Side-chain swaps in an antibody Fv against a Flavobacteriaceae Hpt domain protein

The target is an Hpt domain-containing protein from Flavobacteriaceae, possibly one domain of a longer chain.

Target sequence: MDEVPNLDYICKLSAGNVTIKNKLINILKEEFPQDVINYHRKINNNELIEASQNVHKIKHKIMILGLVEDYNLSIKHELSLKENNIFFKEDFEIILKKISDYIIKIQE

Starting Fv: VH: QVQLQQWGAGLLKPSETLSLTCGVYGESLSDYYWSWVRQPPGKRLEWIGEIKYHGNSLYHPSLKSRVTISLDMSKNQFSLNLTSVTAADTAVYFCARVNYRRSFLQQPWGQGTLVTVSS VL: DIQMTQSPSFVSASVGDRVTITCRASQGIDNNLAWYQQKPGKAPKLVIYAIKALQSGVPSRFSGSGSGTEFTLTISSLQPEDFATYYCQHDGYYTSFGQGTKLEIK

A model of the two together, with the target as the first chain:
Amino acid sequence: MDEVPNLDYICKLSAGNVTIKNKLINILKEEFPQDVINYHRKINNNELIEASQNVHKIKHKIMILGLVEDYNLSIKHELSLKENNIFFKEDFEIILKKISDYIIKIQE
Amino acid sequence: QVQLQQWGAGLLKPSETLSLTCGVYGESLSDYYWSWVRQPPGKRLEWIGEIKYHGNSLYHPSLKSRVTISLDMSKNQFSLNLTSVTAADTAVYFCARVNYRRSFLQQPWGQGTLVTVSS
Amino acid sequence: DIQMTQSPSFVSASVGDRVTITCRASQGIDNNLAWYQQKPGKAPKLVIYAIKALQSGVPSRFSGSGSGTEFTLTISSLQPEDFATYYCQHDGYYTSFGQGTKLEIK
């Protein structure tokens, strides 16, 4: 079964502080779409080293959403992009879609 | 439950092409990566490469010029070709499933095929 | 390329002993480290993945730890069936394995 995004880690980071929790969620909702746009721009321009830096940023959001297995895939994708290889690109797009769909549905 | 069984010729002369096939039983080749790993006698496991559904492949740089991994979706099989073999290619060769959705777990493995290249 | 170096190469221990095997990476890695057990004539069997996650069906006496460049596999109370060679694996862009540690039971 595929992992499902969740807020358990964000709840831990906020330590029961609702204001901090909501702030973290809002940062995620604002930043992730732009992160994806930046990543796609670099991929589309064949700027694979720069795209690896975008993946590095995105993987931290993947981990924060409790997606441990997807985090491991993002590590492999980051490393492959540094070698100018897009072997994991299609698999990474699946992760991006899953998170994008989840973020739209988050209720605070 | 998934099982991998492998076959191919186990005795080669220098300059020949190593060719091994791995049959996958109990599930489709889709949604997984498929790998070949070898182990020279008494030495460490050496990853050769992997292939994913739709035929994209990734190979270890030291073998990239000689190796091809292929899928046959109609037979639910994948294969390893290694050209221009030498005695250094003597090893037990294993196929394995790689489940990238489970921290890239390599299991199950095939039974192993000893390939000997005469000196 | 990230190279994995194991120590010791060989361990001789008694049933009931605590055994620790170390794996070092040539540079820092994330959580993509696994441990395999291999018995003579057999394919390797996964024991630990993601540094410390126990594979299904593996006894709880096995555990993993570590971060950065240094990782350990521990068997808390060695059993006769634990005689095998153990390999660490870094599952990065390229997969790489350590040299192995052969565990013999006295």

The site spans the target's helical stretch from Val68 to Glu83, the loop bearing Phe87, the helix that follows, and the N-terminus. Numbering is sequential along each chain, without an antibody scheme. Binder residues are marked VH or VL, and all others are the target's. Structures and binding changes are predictions from a model, not measurements. Each variant is built on, and compared with, the best so far, called the working design.

1. Glutamate in place of VL Asp30 leaves predicted binding about the same. The longer CDR-L1 side chain still hydrogen-bonds to Tyr71 and rests against Tyr71 and Ile75, but loses the salt bridge to Lys59, which therefore seems dispensable. Aspartate stays.

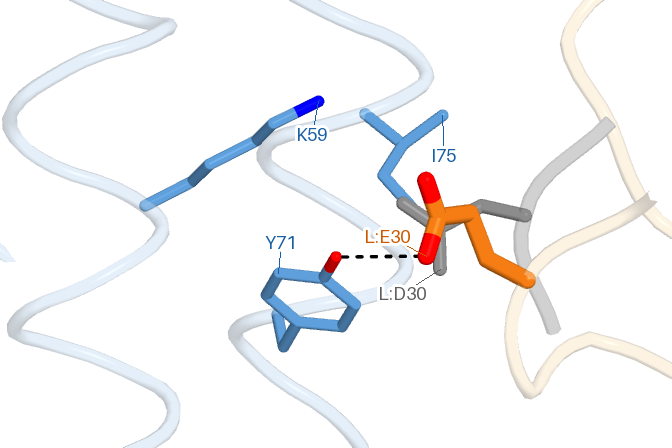
Glutamate in place of VL Asp30, with the old side chain gray, the new one orange, and target Lys59, Tyr71 and Ile75 blue. In every panel, a dashed line is a polar contact in that particular model; the text goes by what most predictions agree on, which may be fewer bonds.

2. Lysine in place of VH Tyr100 makes little difference to the modelled interaction. The CDR-H3 tyrosine lies against Leu73, whereas lysine finds no lasting partner. New hydrogen bonds elsewhere, including one from the VH Ser57 backbone to Asn85, may offset the loss. The swap is set aside.

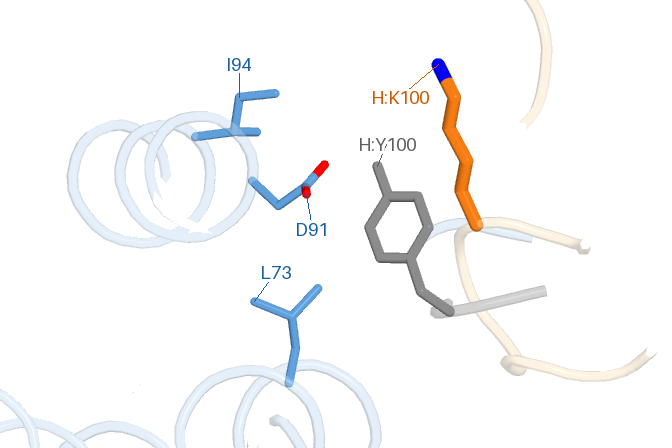
Lysine in place of VH Tyr100, with target Leu73, Asp91 and Ile94.

3. Isoleucine in place of VL Thr95 is expected neither to help nor to hurt. This CDR-L3 threonine only grazes Lys76, and isoleucine makes no persistent contact, suggesting a peripheral position. The working design is unchanged.

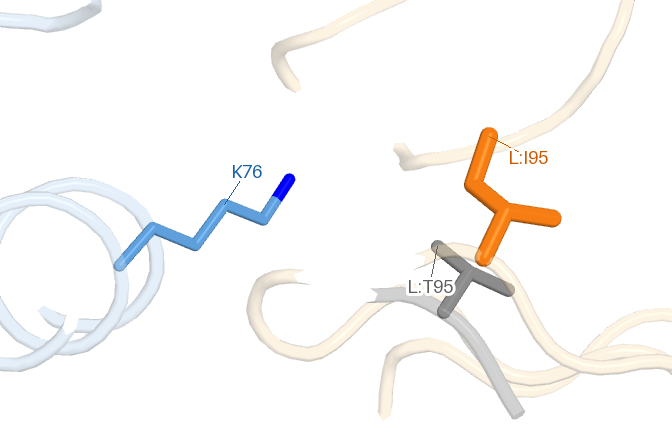
Isoleucine in place of VL Thr95, with target Lys76.

4. With serine in place of VL Tyr93, the Fv is about as likely to bind, by the model. Serine loses the tyrosine's contact with Glu83 and hydrogen bond to Asn85, but still meets Leu79 and Ser80 and hydrogen-bonds to the latter. The ring appears replaceable, though it is retained.

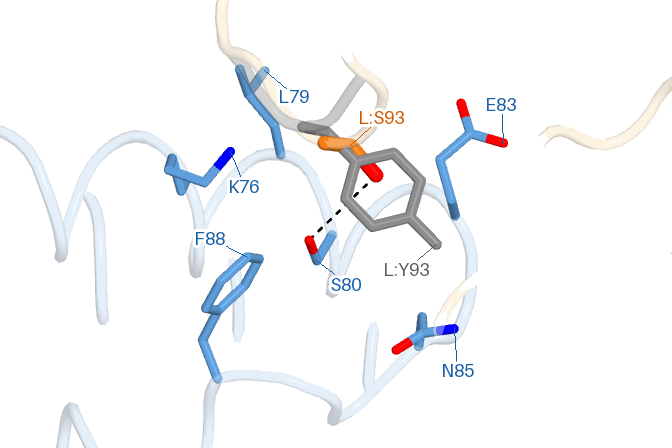
Serine in place of VL Tyr93, with target Lys76, Leu79, Ser80, Glu83, Asn85 and Phe88.

5. Tyrosine in place of VH Arg101 is predicted to destabilize the complex severely. The CDR-H3 arginine forms a salt bridge with Asp2, which a neutral ring cannot reproduce. The model cannot place this variant reliably, so lost charge is only a plausible explanation. Arginine stays.

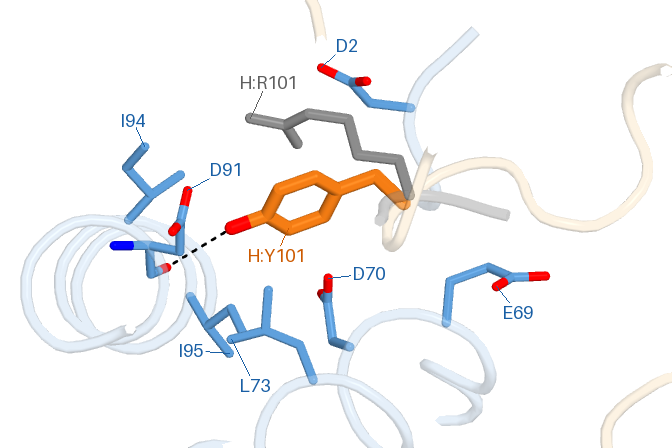
Tyrosine in place of VH Arg101, with target residues including Asp2, Glu69 and Asp70.

6. Lysine in place of VH Tyr100, together with threonine in place of VL Asp91, is predicted to strengthen binding. The lysine only brushes Leu73 and the target's Asp91. In CDR-L3, the aspartate's salt bridge to Lys76 gives way to a backbone hydrogen bond. VH Ser103 also bonds to Lys76, and VH Arg101 pairs with Asp70. Lysine alone was neutral, which points to the threonine or the combination, but threonine is never tested alone. Both swaps enter the working design.

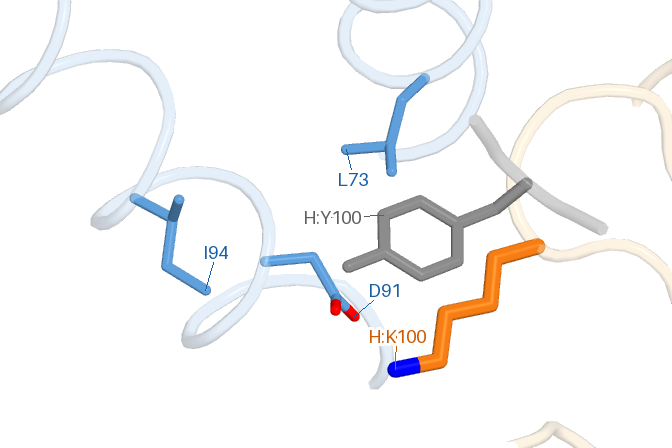
Lysine in place of VH Tyr100, with target Leu73, Asp91 and Ile94.

7. Proline in place of VH Tyr33 has no clear effect on predicted binding. The CDR-H1 tyrosine lies against Phe87, Phe88 and the target's Asp91, hydrogen-bonding to that aspartate. Proline keeps none of this, and the contacts do not explain why it is tolerated. Tyrosine is retained.

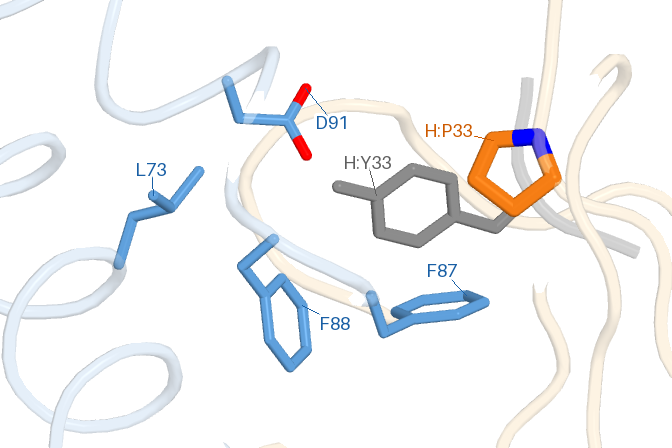
Proline in place of VH Tyr33, with target Leu73, Phe87, Phe88 and Asp91.

8. With tyrosine in place of VL Thr91, the modelled interaction gets weaker. The backbone hydrogen bond to Lys76 survives, but the ring adds no contact and VH Tyr33 loses Phe88. The extra bulk may disturb neighbouring loops. Threonine stays.

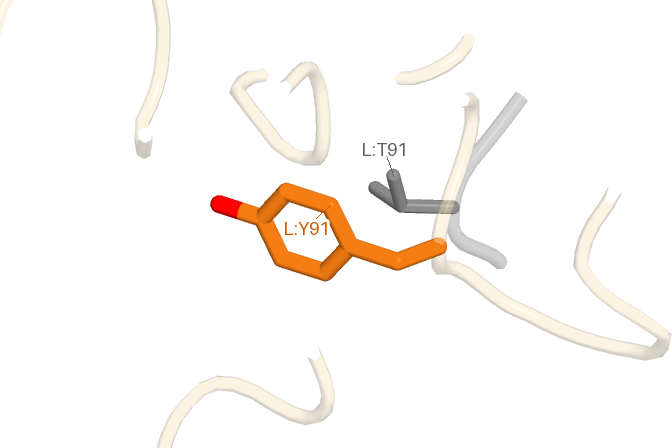
Tyrosine in place of VL Thr91, with no target residue near enough to be drawn.

9. Asparagine in place of VH Arg101 is expected to hurt. Here arginine touches Glu69 and forms a salt bridge with Asp70, despite lying near the like-charged Lys98. Asparagine keeps only the Glu69 contact, and VL Thr91 loses its bond to Lys76. As with tyrosine, a neutral residue seems ill suited to this acidic patch, and the swap is dropped.

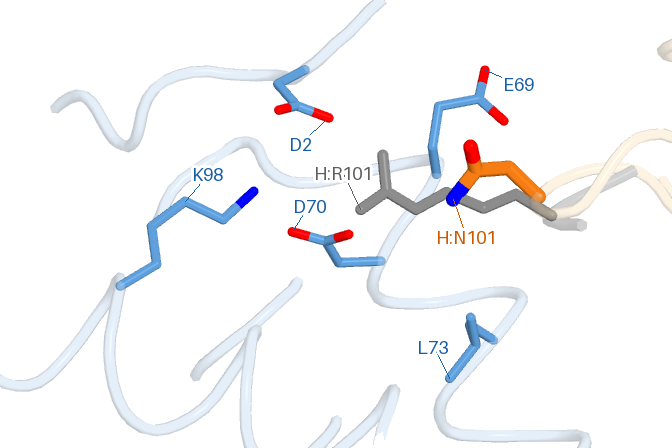
Asparagine in place of VH Arg101, with target Asp2, Glu69, Asp70, Leu73 and Lys98.

10. Glutamine in place of VH Asn56 leaves the predicted stability of the complex much as it was. The CDR-H2 asparagine sits against Phe87, while the longer amide only skims Ile86, Phe87 and Glu90. VH Arg101 gains a salt bridge to Glu3, without net benefit. Asparagine remains.

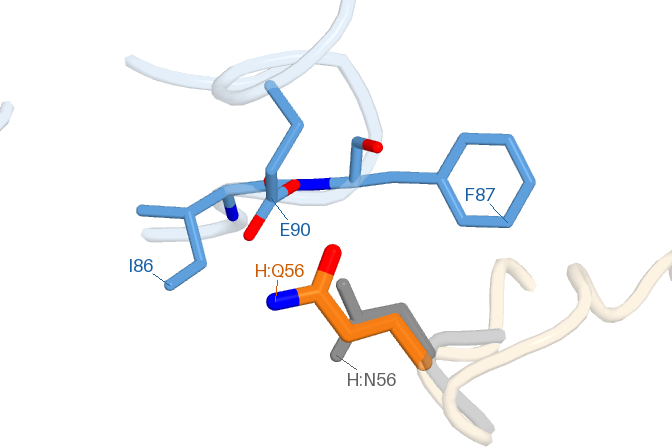
Glutamine in place of VH Asn56, with target Ile86, Phe87 and Glu90.

11. Serine in place of VH Arg102 makes the Fv more likely to bind, by the model. This CDR-H3 arginine leans on Glu69 without forming a salt bridge. Serine hardly reaches Glu69, and VL Asn32 gains a hydrogen bond to Asn72. Removing a long, unpaired side chain may let the loops settle against the helix. Serine joins the working design.

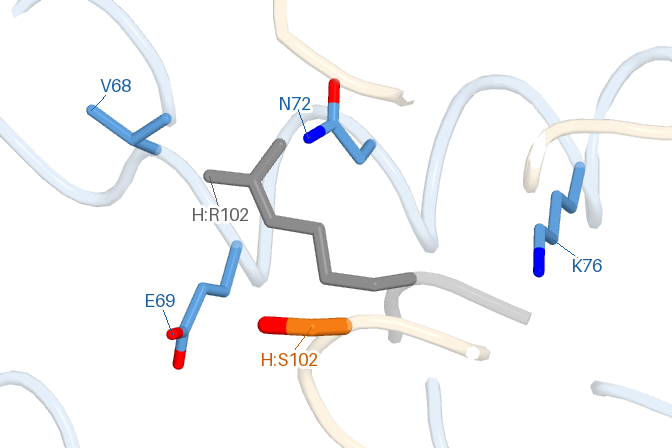
Serine in place of VH Arg102, with target Val68, Glu69, Asn72 and Lys76.

12. Leucine in place of VL Tyr94 is predicted to stabilize the complex. The CDR-L3 tyrosine touches and hydrogen-bonds to Glu83, whereas leucine has no regular target contact. VL Tyr93 also lets go of Glu83 and Phe88. These losses do not explain the gain, though they suggest that Glu83 need not be engaged. Leucine is carried forward.

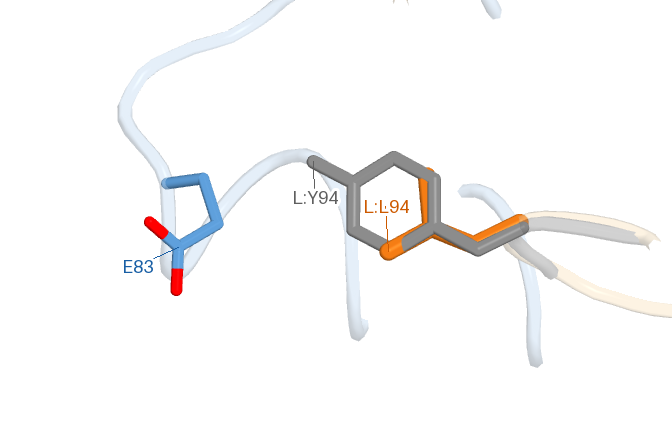
Leucine in place of VL Tyr94, with target Glu83.

13. With asparagine in place of VH Lys52, the modelled interaction gets stronger. Both residues touch Phe87 from CDR-H2 and hydrogen-bond to its backbone, but the lysine's salt bridges to Glu90 and the target's Asp91 disappear. VH His54 now meets Glu90, VH Asn56 meets Ile86, and VH Lys100 meets Asp91, so the shorter side chain may allow a closer fit. Asparagine is adopted.

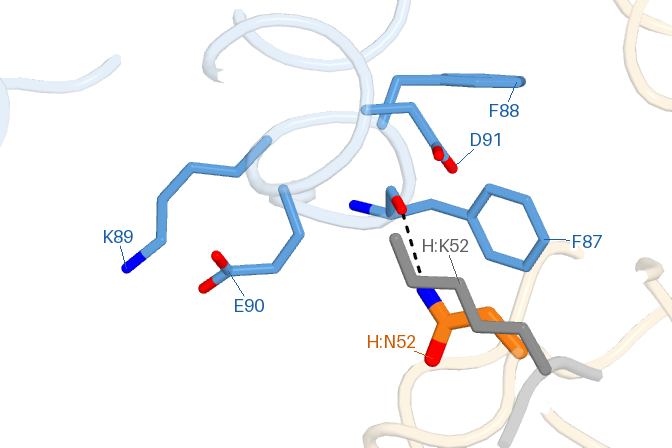
Asparagine in place of VH Lys52, with target Phe87, Phe88, Lys89, Glu90 and Asp91.

14. Leucine in place of VH Asn52 is predicted to weaken binding. Similar in size, it still touches Phe87 but cannot hydrogen-bond to its backbone, and VH Asn56 loses Ile86. New hydrogen bonds to Glu90 and Glu69 elsewhere do not compensate. The bond that lysine and asparagine share probably matters, and asparagine stays.

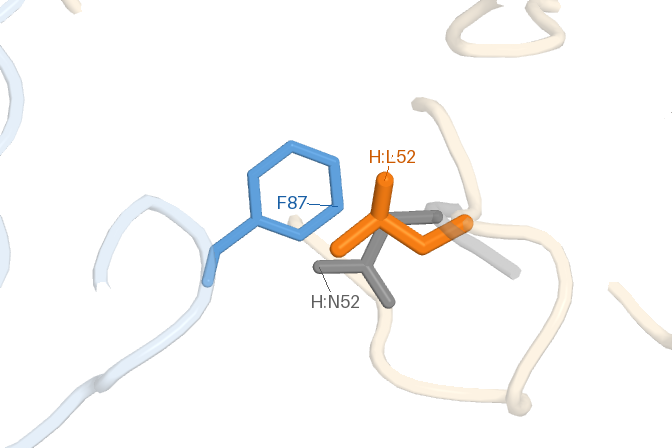
Leucine in place of VH Asn52, with target Phe87.

15. Lysine in place of VH Arg101 leaves predicted binding essentially level. Arginine now hydrogen-bonds to the Met1 backbone and forms salt bridges with Asp2 and Glu69. Lysine keeps the Met1 bond and the Asp2 bridge, and still touches Glu69. Given the tyrosine and asparagine results, a long, positive side chain appears to be the requirement. Arginine is retained.

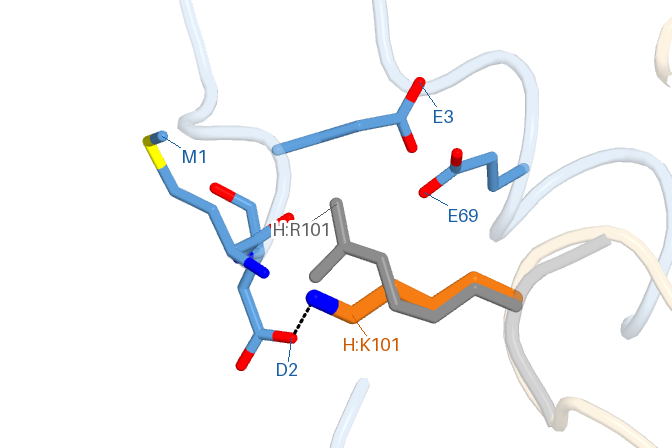
Lysine in place of VH Arg101, with target Met1, Asp2, Glu3 and Glu69.

The best design overall is variant 13, carrying VH Asn52, Lys100 and Ser102 and VL Thr91 and Leu94. It is predicted to bind far better than the starting Fv, with a confidently modelled interface.

Final Fv: VH: QVQLQQWGAGLLKPSETLSLTCGVYGESLSDYYWSWVRQPPGKRLEWIGEINYHGNSLYHPSLKSRVTISLDMSKNQFSLNLTSVTAADTAVYFCARVNKRSSFLQQPWGQGTLVTVSS VL: DIQMTQSPSFVSASVGDRVTITCRASQGIDNNLAWYQQKPGKAPKLVIYAIKALQSGVPSRFSGSGSGTEFTLTISSLQPEDFATYYCQHTGYLTSFGQGTKLEIK

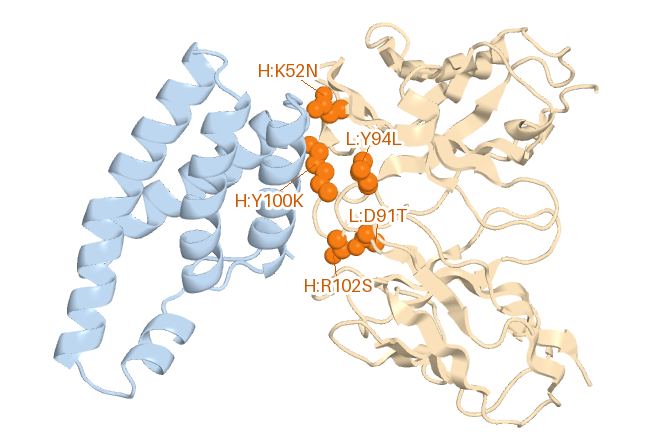
The final complex, with the target pale blue, the binder pale orange and side chains that differ from the start as orange spheres.

For this target, the predictions favor a long, positive side chain at VH 101, facing the acidic patch around Asp2 and Glu69. At VH 52 they favor a compact hydrogen-bond donor for the Phe87 backbone, while VH Tyr33, Glu50, Asn56 and Leu58 surround that phenylalanine. Along the helix, the preferred design uses neutral polar groups: VL Asn31 and Asn32 bond to Asn72, and VH Ser103 and the VL Thr91 backbone bond to Lys76. Serine is favored over arginine at VH 102, and leucine over tyrosine at VL 94. VH Lys100 ends up paired with the target's Asp91, though it showed no benefit alone.

The predictions argue against neutral residues at VH 101, a nonpolar one at VH 52 and a bulky ring at VL 91. They also caution against simply accumulating contacts, since VH 33 and VL 93 tolerate losing their rings, and several modelled gains come with the loss of salt bridges or hydrogen bonds.